# Refining a minibinder against a MEDS domain protein

A leucine flanked by acidic side chains stands out on one helix of the target, a MEDS domain-containing protein from Actinomycetota. We follow a 92-residue minibinder at this site as a script makes changes, always to the best design so far. The structures and binding effects may look convincing, but all are computed and none is measured.

Target sequence: MSAVAEPAESAESPRSPQSAEPATAPGSGPYSGAPEPTDPFVHPALFYRDDEEYLRGTVPFVREGLAAGEPVAVAVPGERLGLIRDALGDAADGVRMLDMREAGRNPGRIIPGVLRAFADAQPEGRRVRIIGEPIWAGRTDTEYPACVQHEALINAAFQGRTVTILCPYDAHRLDERVLADAYATHPTVIPAGPGPEQGSGAYAPDDVVARYNEPLAPPARALSFSFDADSLSHARHVATGEGERLGLTGVRLDDLALVSAELVTNSVVHGGGGGILRVWDEDGHVVCEVRDRGRLADPLAGRRPAAREQRGGRGLLLVNLVSDLVRVHTGPDGTTVRCWFAR

Starting binder: MTNKEKIIKFVKYLLDRLKSYINLSDEELDEILEELLDNYVDIDIDDDDDGDDEFEEIVEDIIEELADIFDPYINKDHIELYFDMGLFYLDD

Predicted starting complex, target first:
Amino acid sequence: MSAVAEPAESAESPRSPQSAEPATAPGSGPYSGAPEPTDPFVHPALFYRDDEEYLRGTVPFVREGLAAGEPVAVAVPGERLGLIRDALGDAADGVRMLDMREAGRNPGRIIPGVLRAFADAQPEGRRVRIIGEPIWAGRTDTEYPACVQHEALINAAFQGRTVTILCPYDAHRLDERVLADAYATHPTVIPAGPGPEQGSGAYAPDDVVARYNEPLAPPARALSFSFDADSLSHARHVATGEGERLGLTGVRLDDLALVSAELVTNSVVHGGGGGILRVWDEDGHVVCEVRDRGRLADPLAGRRPAAREQRGGRGLLLVNLVSDLVRVHTGPDGTTVRCWFAR
Amino acid sequence: MTNKEKIIKFVKYLLDRLKSYINLSDEELDEILEELLDNYVDIDIDDDDDGDDEFEEIVEDIIEELADIFDPYINKDHIELYFDMGLFYLDD
Repeated sequence: MSAVAEPAESAESPRSPQSAEPATAPGSGPYSGAPEPTDPFVHPALFYRDDEEYLRGTVPFVREGLAAGEPVAVAVPGERLGLIRDALGDAADGVRMLDMREAGRNPGRIIPGVLRAFADAQPEGRRVRIIGEPIWAGRTDTEYPACVQHEALINAAFQGRTVTILCPYDAHRLDERVLADAYATHPTVIPAGPGPEQGSGAYAPDDVVARYNEPLAPPARALSFSFDADSLSHARHVATGEGERLGLTGVRLDDLALVSAELVTNSVVHGGGGGILRVWDEDGHVVCEVRDRGRLADPLAGRRPAAREQRGGRGLLLVNLVSDLVRVHTGPDGTTVRCWFAR
Repeated sequence: MTNKEKIIKFVKYLLDRLKSYINLSDEELDEILEELLDNYVDIDIDDDDDGDDEFEEIVEDIIEELADIFDPYINKDHIELYFDMGLFYLDD
């Protein structure tokens, strides 16, 4: 695993963590852009406690966009998607709707596959509106670091773009830690209940990315295989053989074949000439990881839209597409990429 | 596997992985697959010099058709990337 040492499209945070005063931007409604004239990107968190608050925060956002001729997408978990669709009635025909439980099960594919894919498809000159709910009750402790890093990385991926992404958070069911992290990953927050949108005093997305860059220790039971350029094919077959032994079949075994091939090749080419492949069973998943001596310097590696001139990180797009979860740890001692495949 | 079998296997795999992006039913997926197979039913392409050019042309045509199917939500560069990386690894 390695990436071209390219700055993120927008590695710079918006202005230092001064609280924005309550947004009073001229314009039409609660989701018009924040009054920060240097960055048109708007990324509020919406806290809700029940279905009424959810619809009160989401439906006007959609309707205002449609009335302004702005493209609108809604990517939220299935039951929430149904609520919004029902509330919109015929207006829903003009909205791109995706079930986030499927399209964003692995948070690592949300930016390229859902957010940038929709935004980049639109004509220039218009604001694009997206509702994205990638963190719901039922996300596991194993998944959460990838989810919160995704929320933080949105800010870098969208700096300078005329896009508003509204991210709902269930304040009734989500843990206090998750709600506190939303203040760090979102420049503004719309509180539960009748309060106005307000600036986050805790906004610090780079700190969130770093904090959740957690070391990934494998279990003792993991199959381990050291590889180099001379053993790439063998490493791949070790991975798929163990995956099959652990119960992967059909398409899921094909997923593992592609991921392990990409991971071991990246380690040889970009990660110091080799690495260690590990495979084990964990809570109904087969887990495959590769550790090498390289460093993954680009936090948006595997999350950028594909481009032929891009060096490195392109293979991680496929890894993110076909894995149920991807977690990465990178530091001076090396890089671990860990991928989960549900049985 | 012949080149034909590799292409068919990979197209099936890719369509299955991408169907959630455009809300395909199983029936719609089957129809797309059948159309692609009909267009390329005689892809008995050898690995000689002429076969390599013909194989490459067929892959490009399939990429264009898939890009049209998934437009605008999965662009051609992503489809090309998936073929570049995946076609060789599902040969087994």

That leucine is the target's Leu258, and its acidic neighbours are Asp254, Asp255 and Glu262. Another target helix offers Leu317, Leu318, Leu321 and Val322. The binder meets these surfaces mainly with its first and fourth helices and its tail.

## Step 1: Lys9 to Arg

With Lys9 changed to Arg, predicted binding is better. On the binder's first helix, the lysine only grazes the target's Asp254, whereas arginine forms a salt bridge with it. Its broad guanidinium group probably reaches the carboxylate more easily. Arg9 is carried forward.

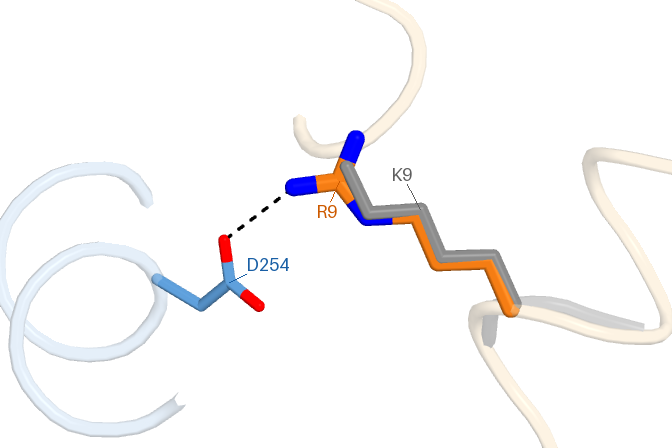
Lys9 to Arg beside the target's Asp254, with the old side chain gray, the new one orange and the target blue. Each close-up shows one of several predicted models, with close polar atoms joined by dashes; the description keeps to bonds found in a majority of the models.

## Step 2: Tyr13 to His

According to the prediction, Tyr13 to His makes the binder far worse at holding the target. One turn from Arg9, the tyrosine lies against the target's Val251, Asp254, Asp255 and Leu258 and hydrogen-bonds to Asp255. With histidine, the binder cannot be placed reliably. The shorter, more polar ring may be unable to supply both the packing and the bond. Tyr13 stays.

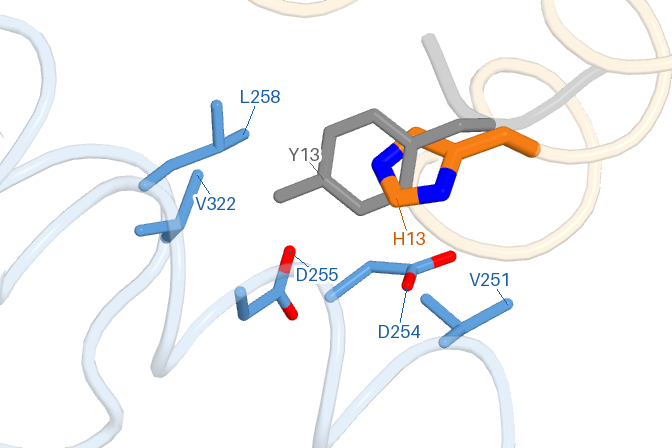
Tyr13 to His among the target's Val251, Asp254, Asp255 and Leu258.

## Step 3: Tyr13 to His and Asp92 to Asn

In the model, Tyr13 to His with Asp92 to Asn renders the binder much less sticky. Besides losing the tyrosine, it loses the side-chain charge at its tail end that paired with the target's Arg236. No dependable pose emerges, but His13 alone does the same, so we learn little about Asn92. Neither change is kept.

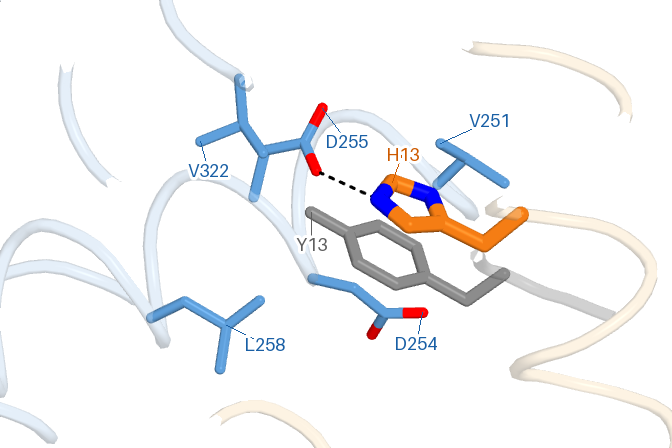
Tyr13 to His, with the target's Val251, Asp255, Leu258 and Val322.

## Step 4: Tyr21 to Asp and Asp92 to Glu

Under Tyr21 to Asp and Asp92 to Glu, computed binding is far worse. Tyr21, on the binder's first helix, rests against the target's Ala103, Gly113 and Leu321 and makes a backbone hydrogen bond to Arg96. Aspartate merely brushes the target's Leu98, Glu102 and Ala103, while the binder's Glu92 preserves the salt bridge to Arg236. Lost aromatic packing is a plausible cause, though neither change is tested alone. Both are dropped.

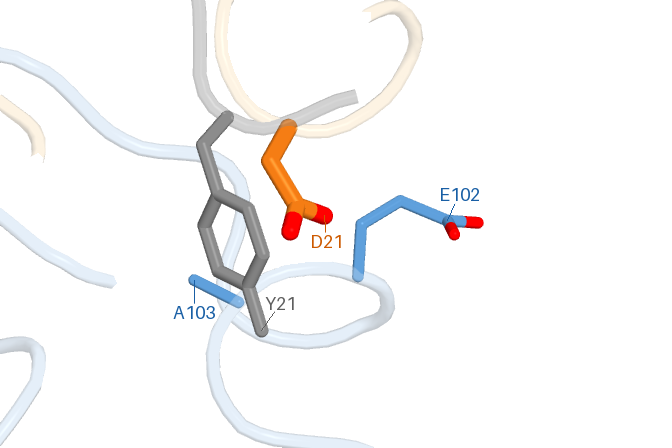
Tyr21 to Asp near the target's Glu102 and Ala103, with the old binder laid onto the new pose.

## Step 5: Tyr82 to Phe

Tyr82 to Phe is predicted to weaken the binder's hold. The tyrosine, on the fourth helix, contacts the target's Leu321, and phenylalanine adds Leu318 and Val322. Elsewhere contacts shift, and the binder's His78 loses a hydrogen bond to the backbone of the target's Ala306. That rearrangement may outweigh the gain: more hydrophobic contact at one position need not help the whole. Tyr82 remains.

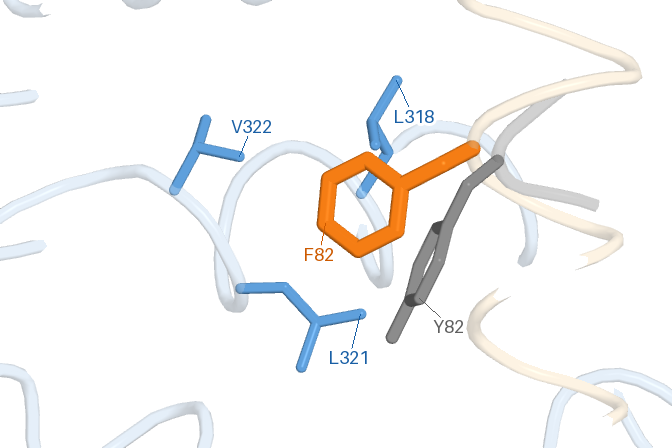
Tyr82 to Phe against the target's Leu318, Leu321 and Val322.

## Step 6: Tyr21 to Phe

As modelled, Tyr21 to Phe leaves the binder far less sticky. Phenylalanine keeps the backbone bond to the target's Arg96 and the packing against Ala103, Gly113 and Leu321, and even adds Val114. Only a hydroxyl is removed, and the contacts do not explain the loss. The tyrosine is retained.

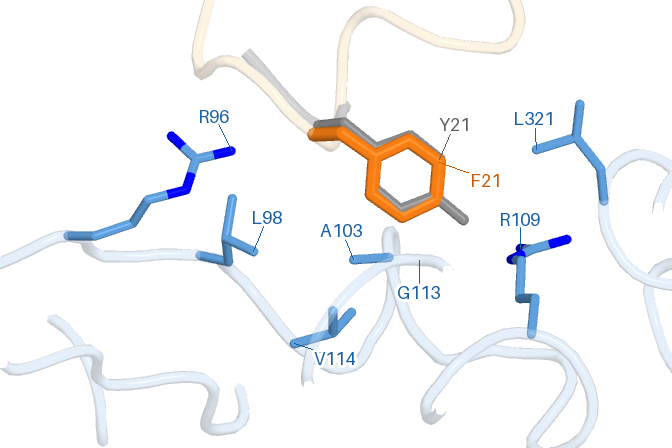
Tyr21 to Phe among the target's Arg96, Ala103, Gly113, Val114 and Leu321.

## Step 7: Asp16 to Glu and Tyr73 to Ala

With Asp16 to Glu and Tyr73 to Ala, predicted binding improves. On the first helix, the longer glutamate settles against the target's Val251, which aspartate hardly reached. In a binder loop, alanine gives up the tyrosine's packing against the target's Arg96 and Phe118.

The binder's Arg17 also gains a hydrogen bond to the backbone of the target's Val322, while the binder's Tyr21 lets go of Arg96 and Gly113. The binder may be seating itself differently, but neither change can take the credit alone. Both join Arg9 in the best design so far.

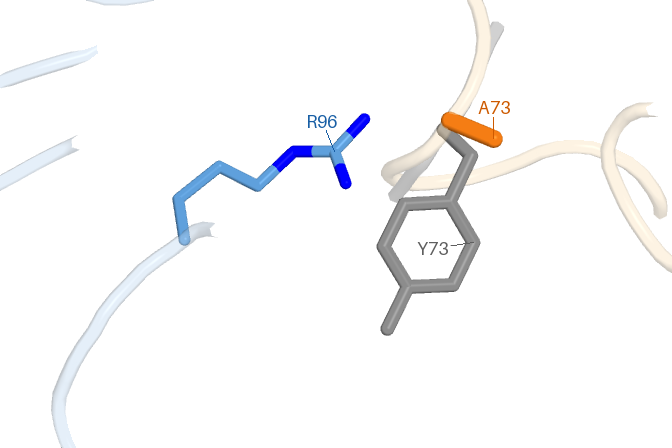
Tyr73 to Ala beside the target's Arg96, with the old binder laid onto the new pose.

## Step 8: Ser20 to Ala

According to the prediction, Ser20 to Ala makes the binder worse at holding the target. This first-helix serine lightly touches the target's Glu102, and alanine only skims Leu98, Glu102 and Ala103. The backbone bonds swap back, with the binder's Tyr21 regaining the target's Arg96 and the binder's Arg17 losing Val322. The tail also loses some packing, so the cost may lie in overall seating. Ser20 stays.

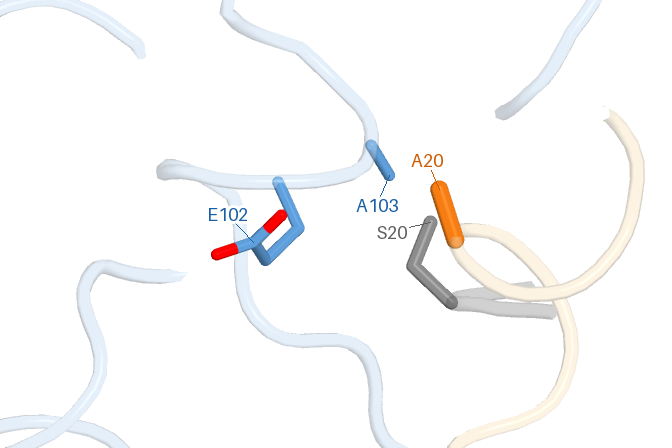
Ser20 to Ala near the target's Glu102 and Ala103, with the old binder laid onto the new pose.

## Step 9: Tyr13 to His and Tyr89 to Phe

In the model, Tyr13 to His with Tyr89 to Phe makes the binder much less sticky. Tyr89, in the tail, lies against the target's Ala261 and Glu262. The variant has no trustworthy pose, so phenylalanine's contacts are unknown, and His13 could account for the loss by itself. Both changes are discarded.

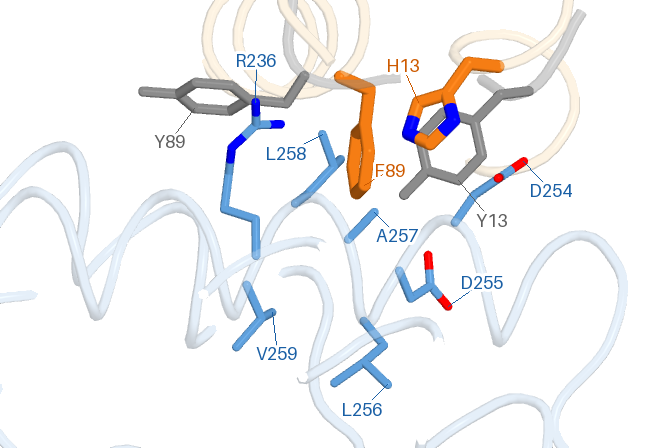
Tyr89 to Phe and Tyr13 to His, laid onto the earlier pose, with the target's Arg236, Asp254, Asp255 and Leu258.

## Step 10: Tyr13 to His and Asp77 to Glu

Under Tyr13 to His and Asp77 to Glu, binding is expected to be far worse. Asp77, on the binder's fourth helix, touches Ala306 in a target loop. Glutamate keeps the charge and adds length, but the binder's placement becomes uncertain, and His13 probably masks any effect. Neither is adopted.

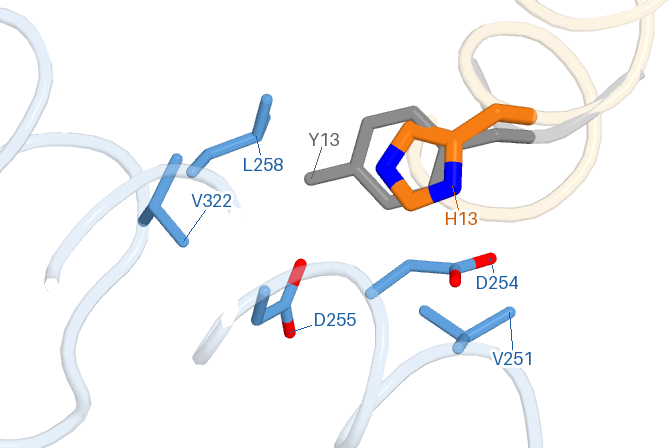
Tyr13 to His, laid onto the earlier pose, near the target's Val251, Asp254, Asp255 and Leu258.

## Step 11: Tyr13 to His and Ala73 to Leu

Tyr13 to His with Ala73 to Leu is predicted to loosen the binder's hold greatly. Leucine restores bulk where the loop alanine scarcely meets the target's Arg96, but no reliable complex shows where it goes. The missing Tyr13 is again the simplest explanation. The best design so far is unchanged.

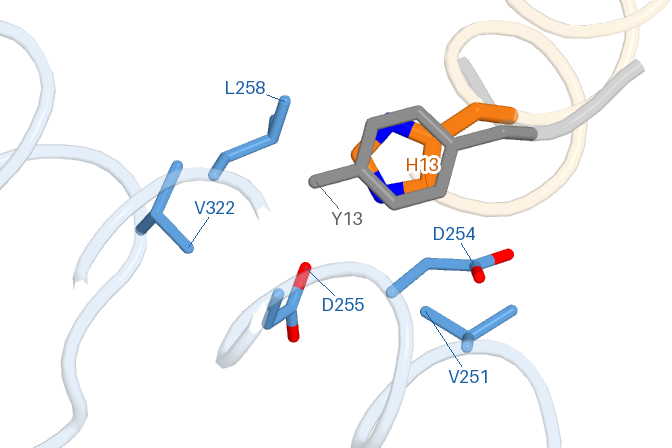
Tyr13 to His, laid onto the earlier pose, beside the target's Val251, Asp255, Leu258 and Val322.

## Step 12: His78 to Ile and Gly86 to Ile

As computed, His78 to Ile with Gly86 to Ile renders the binder far less sticky. Both sit on the fourth helix. Histidine nestles against the target's Pro112 and Leu321, which isoleucine only grazes. Ile86 gains contact with the target's Leu258, but the binder's Leu90 loses it. A branched side chain may replace the flat ring poorly, or new bulk may displace the tail. Both changes are dropped.

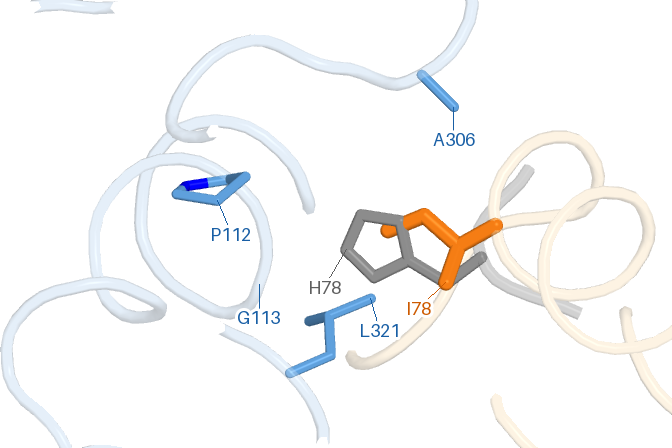
His78 to Ile among the target's Pro112, Gly113, Ala306 and Leu321.

## Step 13: Asp77 to Val and Tyr89 to Glu

With Asp77 to Val and Tyr89 to Glu, modelled binding is far worse. The old residues contact the target's Ala306 and its Ala261 and Glu262, respectively, and the variant finds no convincing pose. Glutamate might be repelled by Glu262, and valine is a weak helix former, but the effects cannot be separated. Neither is kept.

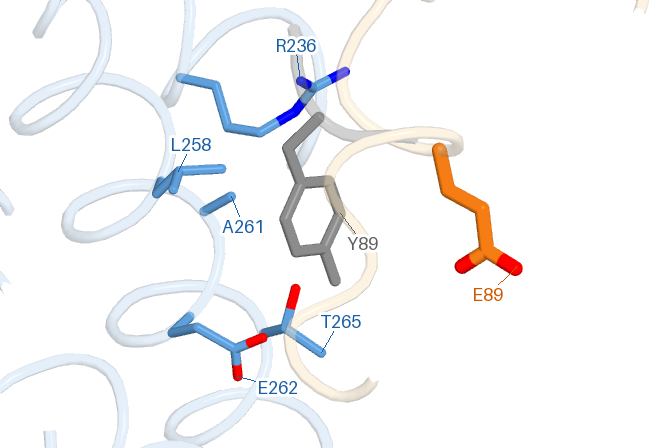
Tyr89 to Glu, laid onto the earlier pose, with the target's Arg236, Leu258, Ala261 and Glu262.

## Step 14: Glu60 to Leu and Pro72 to Leu

By the prediction, Glu60 to Leu with Pro72 to Leu makes the binder much worse at holding the target. Glu60, on the third helix, forms a salt bridge with the target's Arg308, while Pro72, in a binder loop, just reaches the target's Arg96. The new pose is too uncertain to read. Losing either the charge pair or proline's stiffness could be responsible, and both original residues stay.

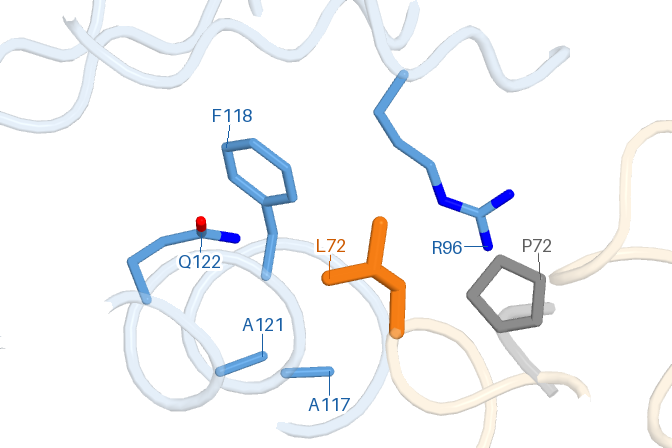
Pro72 to Leu near the target's Arg96, Ala117, Phe118 and Ala121.

## Step 15: Asp92 to Asn

In the model, Asp92 to Asn leaves the binder far less sticky. Aspartate's hydrogen bond to the target's His237 gives way to a backbone bond to Arg236, and the binder's Leu81 and Met85 lose some packing. The two side chains are similar in shape, so negative charge probably helps secure the tail. Asp92 is retained.

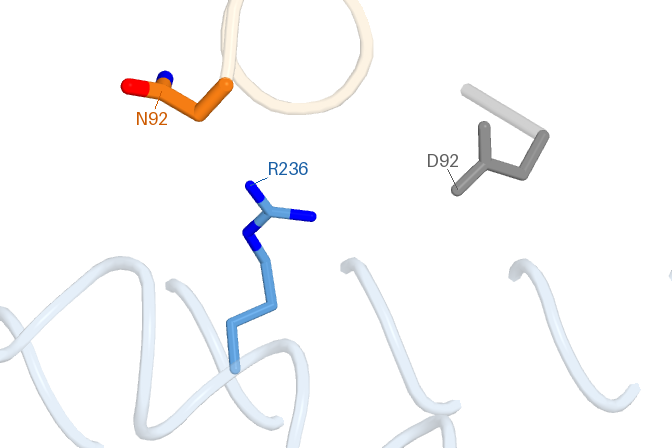
Asp92 to Asn beside the target's Arg236, with the old binder laid onto the new pose.

## The resulting design

The best design overall comes from step 7 and carries Lys9 to Arg, Asp16 to Glu and Tyr73 to Ala. It is predicted to bind far better than the start, with a confidently modelled interface.

Final binder: MTNKEKIIRFVKYLLERLKSYINLSDEELDEILEELLDNYVDIDIDDDDDGDDEFEEIVEDIIEELADIFDPAINKDHIELYFDMGLFYLDD

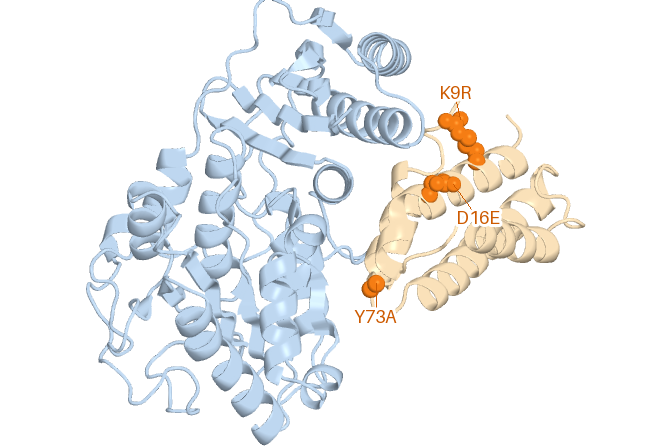
The final complex, with the target pale blue, the binder pale orange and side chains that differ from the start as orange spheres.

## What this target wants

On the binder's first helix, the predictions favor arginines at 9 and 17, facing the target's Asp254 and Asp255. Between them belongs Tyr13, which covers the target's Val251 and Leu258 and hydrogen-bonds to Asp255. Glu16 and a small Ala73 are favored as a pair.

On the fourth helix, His78, Leu81 and Tyr82 supply rings and hydrophobic bulk for the target's Leu317, Leu318 and Leu321. The binder's acidic Glu60 and Asp84 meet the target's Arg308, with Asp84 also reaching Arg314. In the tail, Tyr89 and Leu90 lie along the target's Leu258 helix, and an acid is preferred at 92.

The predictions advise against histidine at binder position 13, alanine at 20, asparagine at 92, and phenylalanine at 21 or 82. At this site, even a change that looks conservative can carry a large predicted cost.